# Nanobody variants against a bacterial 2Fe-2S domain protein

The target is a bacterial 2Fe-2S iron-sulfur cluster binding domain-containing protein: MLVVFKDVGLEVEATGGENLLELARRAGAPTGSHCGGVCACSKCHVYVTADPGVVTVMQDDERDMLDLAARELRDDSRLSCQTRVVGDGRCEVRISEESFRAYLDDHHEDRGRLVALWRRSR

The starting nanobody, numbered sequentially along its chain, is: QVQLQESGGGLVQAGGSLRLSCAVSGSSVSGLDMDWYRQAPGKQRELVASLSVYGSTYYADSVKGRFTITRDNAKNTVYLQMNSLKPEDTAVYYCHALRISFGDEATIDEYWGQGTQVTVSS

This is the structural model for those sequences.
Amino acid sequence: MLVVFKDVGLEVEATGGENLLELARRAGAPTGSHCGGVCACSKCHVYVTADPGVVTVMQDDERDMLDLAARELRDDSRLSCQTRVVGDGRCEVRISEESFRAYLDDHHEDRGRLVALWRRSR
Amino acid sequence: QVQLQESGGGLVQAGGSLRLSCAVSGSSVSGLDMDWYRQAPGKQRELVASLSVYGSTYYADSVKGRFTITRDNAKNTVYLQMNSLKPEDTAVYYCHALRISFGDEATIDEYWGQGTQVTVSS
């Protein structure tokens, strides 16, 4: 099934069991991470629109981290490192500002590619 | 329309200093991620320094400790202080800006200056 990173118009085939941060890395989507995916920060914060059963249910430690630290928290907020693809259906991901900024802080030379992606996806 | 105009380039002996200026019009500099790029003859354009809207800075390894990027909001201008200049720093230096907007969809607008020549003689 395809996971769509809406802001950049990238798609990636999910083969099951991968989390959204791993999928973002494979797709080249600018999703940041600070803690290495161990649910100790909100820098992999994304917004997910998915059909029921396509992604794993949010656990208490994910919810607590989002409530504690996430900027611009929304009803569709998830931590990409804690959200695994486990079913077939629609899965669309939008990257939060804090995650994008964390990505840029770690990938300064990637700005030209990101501008081109936004231009193409428009 | 955001416009960027560089100045301050010129010929300088190795070990010398120059300060480049980038005057910004059409927008407040405080709302932009500001960057300096350079391009030596026959080489690809490379990122030299960055200053985010939040004050975070980045420097390429080749200039770290020698170059400093700063912003003067009152003059709507960004500076690149270049000390201990080497012949390898010879290049056209470009001011660059990103306006990054987040909401339901992230957008990136990109702006380039015309460039200013820096020549470092041995």

All structures and outcomes here come from computation, and none has been measured in an experiment.

1. We begin with I100R in the nanobody's CDR3, and the variant ranks far worse than the starting design. The isoleucine rests against target F100 and R101; with arginine, the complex can no longer be modelled reliably. The likely trouble is that we trade a hydrophobic contact for a positive charge beside the target's own arginine. We keep I100.

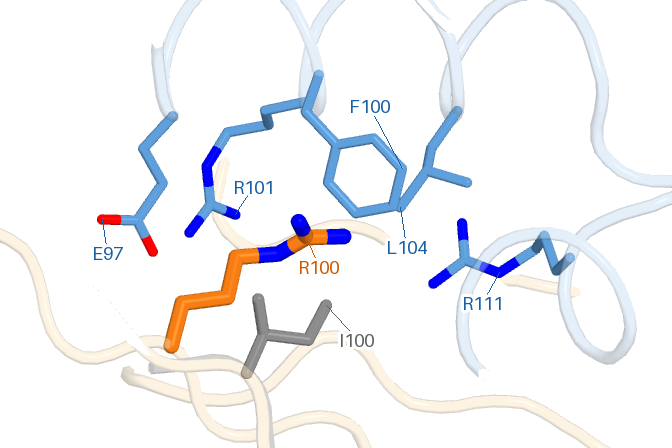
Binder change I100R near target E97, F100, R101, L104 and R111, with the old side chain gray, the new one orange and the target's residues blue. Dashes in these pictures mark polar contacts in a single prediction; the discussion ignores those that don't recur across predictions.

2. Next come D33E in CDR1 and T107E in CDR3, which together rank better. Binder D33 forms a salt bridge with target R101. Glutamate, one carbon longer, keeps it, adds another to target R111 and lies against L104. Binder position 107 only grazes target W118, before and after. The contacts point toward position 33, but this variant cannot separate the two changes. Both go into the best design so far.

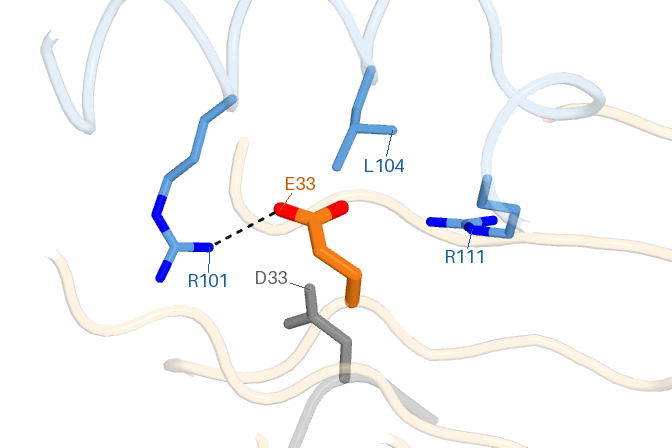
Binder change D33E with target R101, L104 and R111.

3. With A106L in CDR3, the design ranks better again. The alanine touches target W118 and hydrogen-bonds to it through the backbone. Leucine preserves both interactions and also reaches target D7 and F100. It probably helps by covering aromatic surface that a methyl group leaves open, although binder Y54 loses some contacts elsewhere. We carry L106 forward.

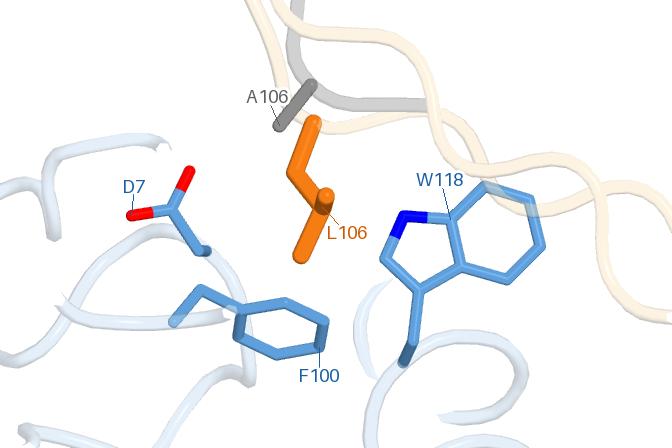
Binder change A106L with target D7, F100 and W118.

4. E33Y in CDR1 ranks about level with the best design so far. The salt bridges to target R101 and R111 go, but tyrosine hydrogen-bonds to R101 and leans on L104 and R111. This suggests that reaching these residues matters more than carrying a negative charge. E33 stays.

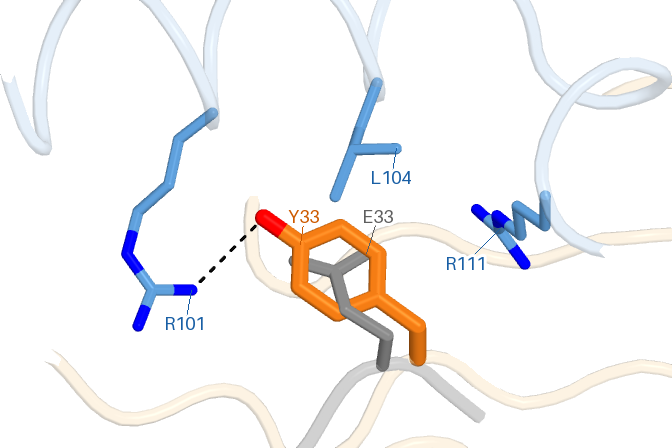
Binder change E33Y with target R101, L104 and R111.

5. Now we try I100F in CDR3, and it ranks better. Like isoleucine, the new phenylalanine meets the target's F100 and makes a backbone hydrogen bond with R101, but its ring also extends to L104. A larger nonpolar group seems to suit this helical patch, which fits the poor result with arginine. Nearby, binder G103 gains a backbone hydrogen bond to target R94. This becomes the best design so far.

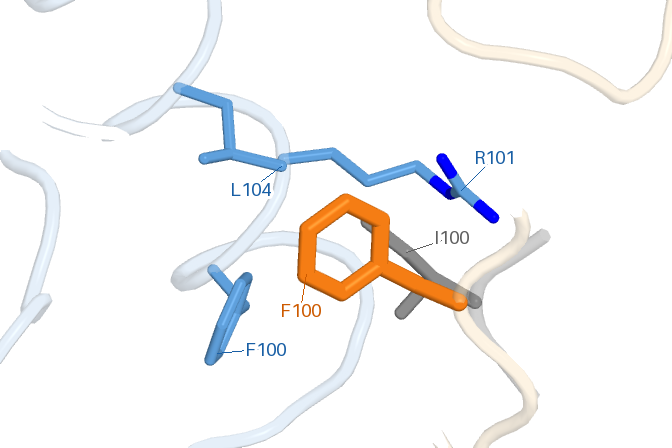
Binder change I100F with target F100, R101 and L104.

6. L98I, also in CDR3, leaves the ranking essentially unchanged. Leucine touches target R111 and V115, while isoleucine, which branches closer to the backbone, touches only V115. Either the R111 contact contributes little or gains elsewhere, such as a salt bridge from binder E105 to target R122, offset its loss. We keep L98.

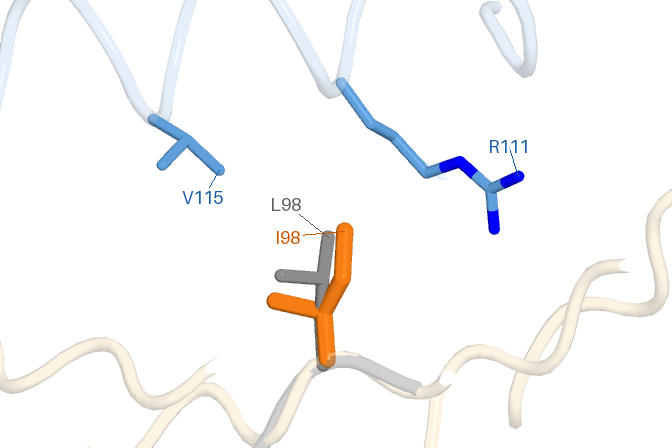
Binder change L98I with target R111 and V115.

7. We return to E33Y, now with phenylalanine at binder position 100, and it again ranks about the same. As before, a hydrogen bond to target R101 and contact with L104 and R111 stand in for the salt bridges. Binder S50, V53 and S56 lose some interactions without a clear net cost. The tolerance holds in both backgrounds, and we stay with E33.

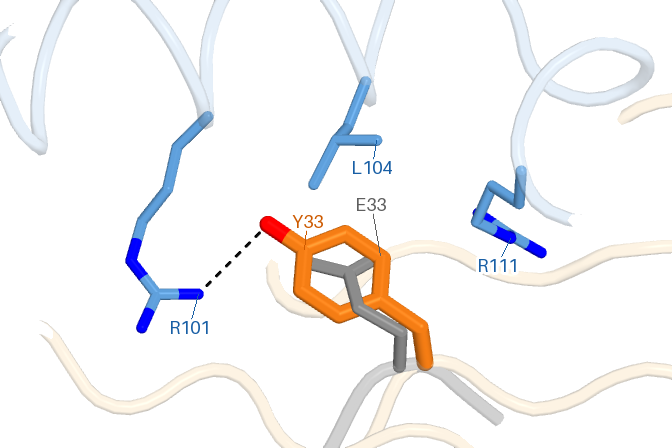
Binder change E33Y with target R101, L104 and R111.

8. Restoring the original threonine in CDR3 with E107T makes little difference to the ranking. Glutamate only brushes target W118 and R122, and threonine only brushes W118. Since this position hardly matters here, D33E probably supplied the gain in the second variant, though the background has changed since then. E107 remains.

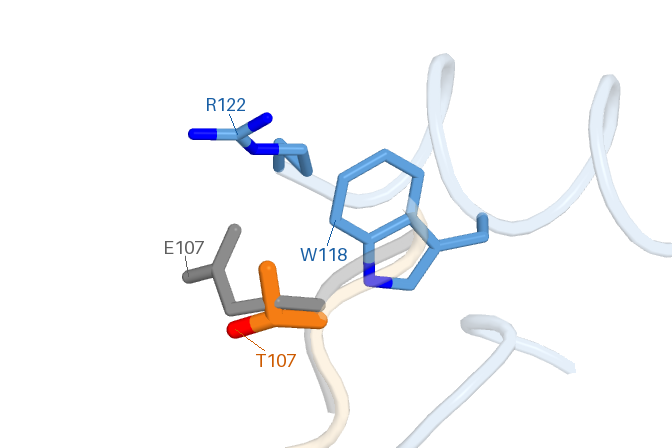
Binder change E107T with target W118 and R122.

9. One position along, I108R ranks far worse. Isoleucine sits against target V115 and W118, and with arginine there is no dependable model of the complex, so we have no new contacts to read. A long, charged side chain is presumably a poor match for this nonpolar stretch of helix. We retain I108.

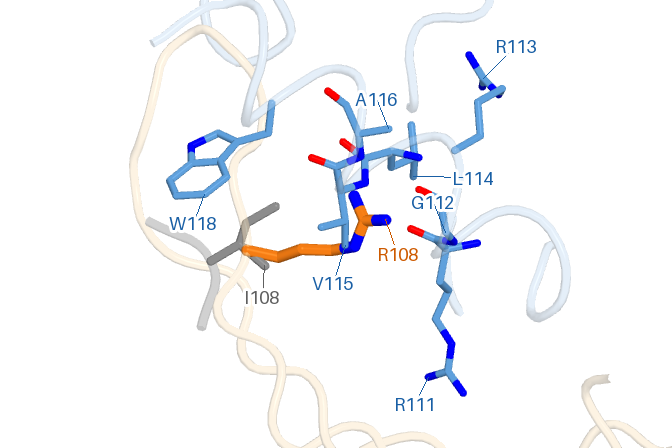
Binder change I108R, with the variant laid onto the earlier design's pose, beside target R111 through A116 and W118.

10. The CDR3 pair L106T and I108Y ranks far below the best design so far. Threonine keeps the backbone hydrogen bonds to target D7 and W118 and adds a side-chain bond to D7, but gives up leucine's contact with target F100. Tyrosine touches target V115 and W118, as isoleucine does. The cost could come from lost hydrophobic contact, from the bulkier ring, or from both. Neither change is kept.

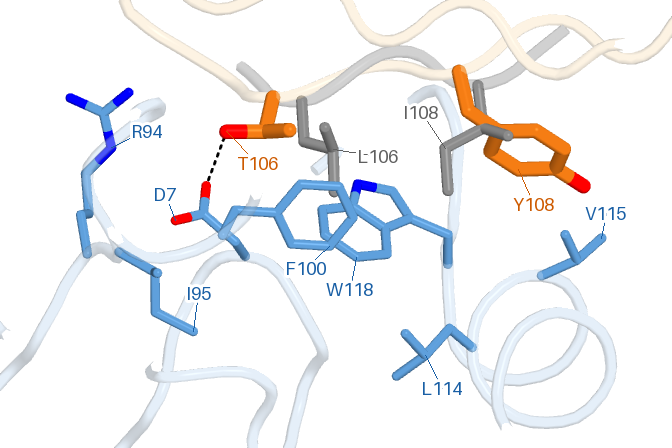
Binder changes L106T and I108Y with target D7, R94, I95, F100, L114, V115 and W118.

11. L106P, made alone in CDR3, also ranks far worse. Proline still touches target D7 and W118, but the backbone hydrogen bonds to both disappear, as does the contact with target F100. Proline has no amide hydrogen to donate and restricts the loop's shape, which plausibly explains much of the drop. Notice that leucine is the only residue tried here that reaches target F100. We keep it.

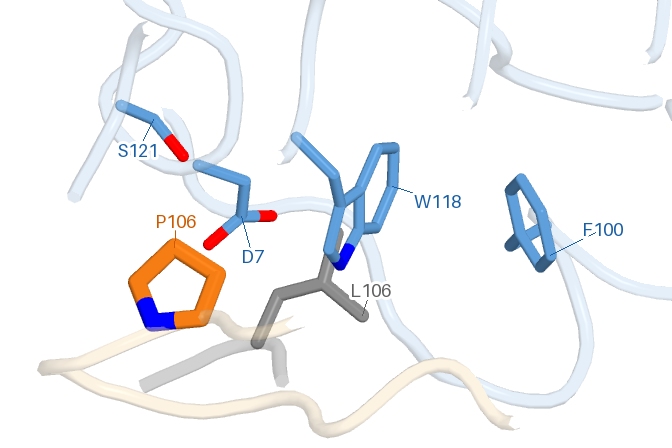
Binder change L106P with target D7, F100, W118 and S121.

12. Combining G103R and E107Y in CDR3 gives a variant that ranks much worse. Glycine's backbone hydrogen bond to target R94 is lost, and arginine merely skims target R74. Tyrosine makes fuller contact with target W118 than glutamate does, while binder F100 loses its backbone bond to target R101. Replacing a flexible glycine may distort the loop, but we cannot assign the loss to either change alone. We discard both.

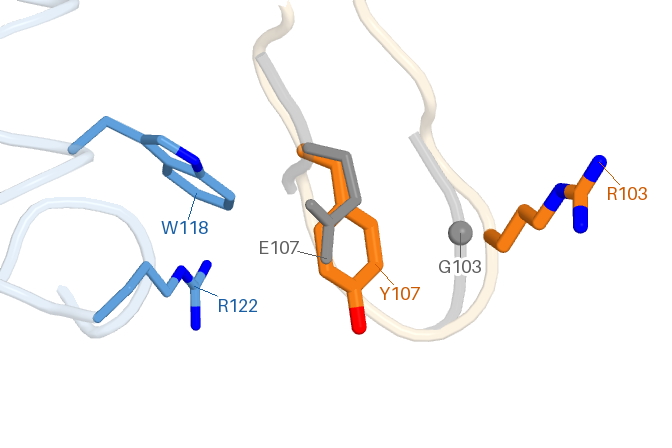
Binder changes G103R and E107Y, with target W118 and R122 drawn.

13. In CDR2, V53D ranks far worse. Valine lies against target R101, and aspartate forms a salt bridge with it instead. Why would that hurt? Binder E33 already pairs with R101, so a second carboxylate may add repulsion and the cost of shedding water for little return. Binder E33 also loses touch with target L104, and binder S50 with target H108. V53 stays.

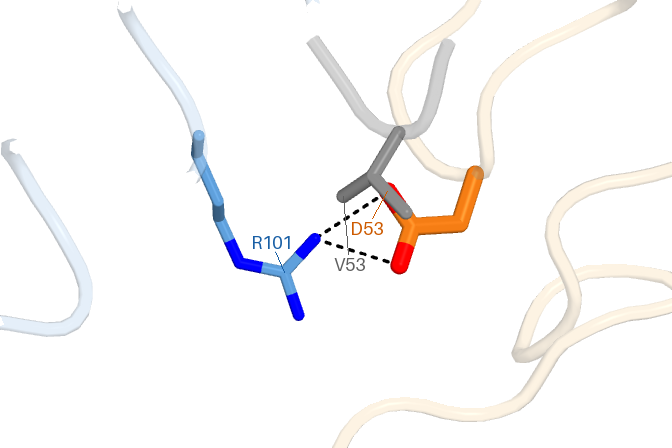
Binder change V53D with target R101.

14. For S50Q in CDR2, the ranking is about the same. Serine touches target H108 and hydrogen-bonds to it; glutamine does both and also bonds to its backbone. Meanwhile binder E33, S52 and V53 lose contacts with target L104, D105 and R101, respectively, which may cancel any benefit. We keep S50.

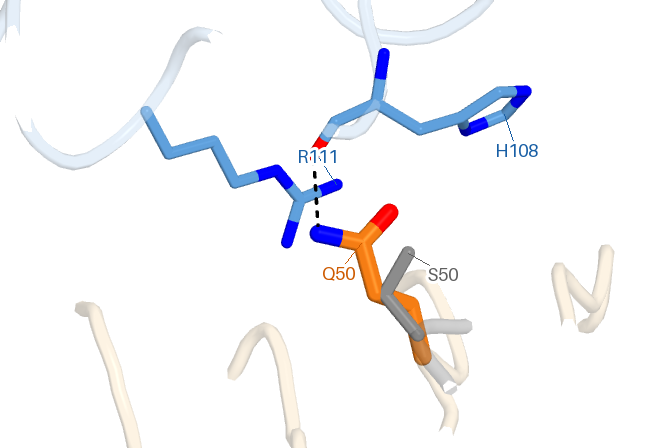
Binder change S50Q with target H108 and R111.

15. S52E with T57Y, both in CDR2, ranks far worse. Binder S52 hydrogen-bonds to target D105. Glutamate bonds to target H108 instead, but places its negative charge close to D105, and binder S50 loses its hold on H108. Position 57 scarcely meets H108 as either threonine or tyrosine. Charge repulsion is the likelier cause, although neither change is tested alone. Neither is carried forward.

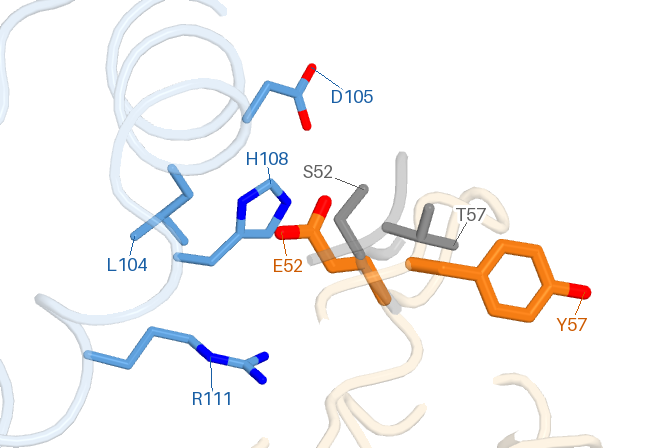
Binder changes S52E and T57Y with target L104, D105, H108 and R111.

The best design overall is the fifth variant, carrying D33E, I100F, A106L and T107E. It ranks far better than the start, and its interface is predicted with confidence.

Its sequence is: QVQLQESGGGLVQAGGSLRLSCAVSGSSVSGLEMDWYRQAPGKQRELVASLSVYGSTYYADSVKGRFTITRDNAKNTVYLQMNSLKPEDTAVYYCHALRFSFGDELEIDEYWGQGTQVTVSS

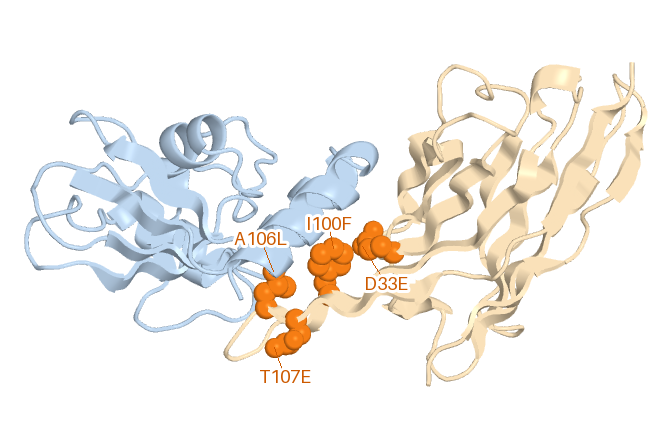
The whole final complex, with the target pale blue, the binder pale orange and the side chains that differ from the start as orange spheres.

So what does this target want from a binder? The predictions favor hydrophobic CDR3 side chains against the helical surface formed by target F100, L104, V115 and W118. On the binder, that means phenylalanine at 100, leucine at 106 and isoleucine at 108, with leucine or isoleucine at 98. Binder F102 adds contact with target E97 and F100, and the backbone at 103, 104 and 106 hydrogen-bonds to target R94, D7 and W118. Position 107 accepts glutamate or threonine.

Around target R101 and R111, the models favor a side chain at binder position 33 long enough to reach both, either glutamate or tyrosine, with valine at 53. Binder D35 and E110 pair with target R111 and R119, though neither is varied here. Facing target D105 and H108, the preferred design has neutral hydrogen-bonding groups: serine or glutamine at 50, and serine at 52 and 56.

The predictions argue against arginine at binder positions 100 and 108, proline at 106 and aspartate at 53. Less firmly, because these changes come in pairs, they discourage threonine at 106, tyrosine at 108, replacing G103 and putting an acid at 52 beside target D105.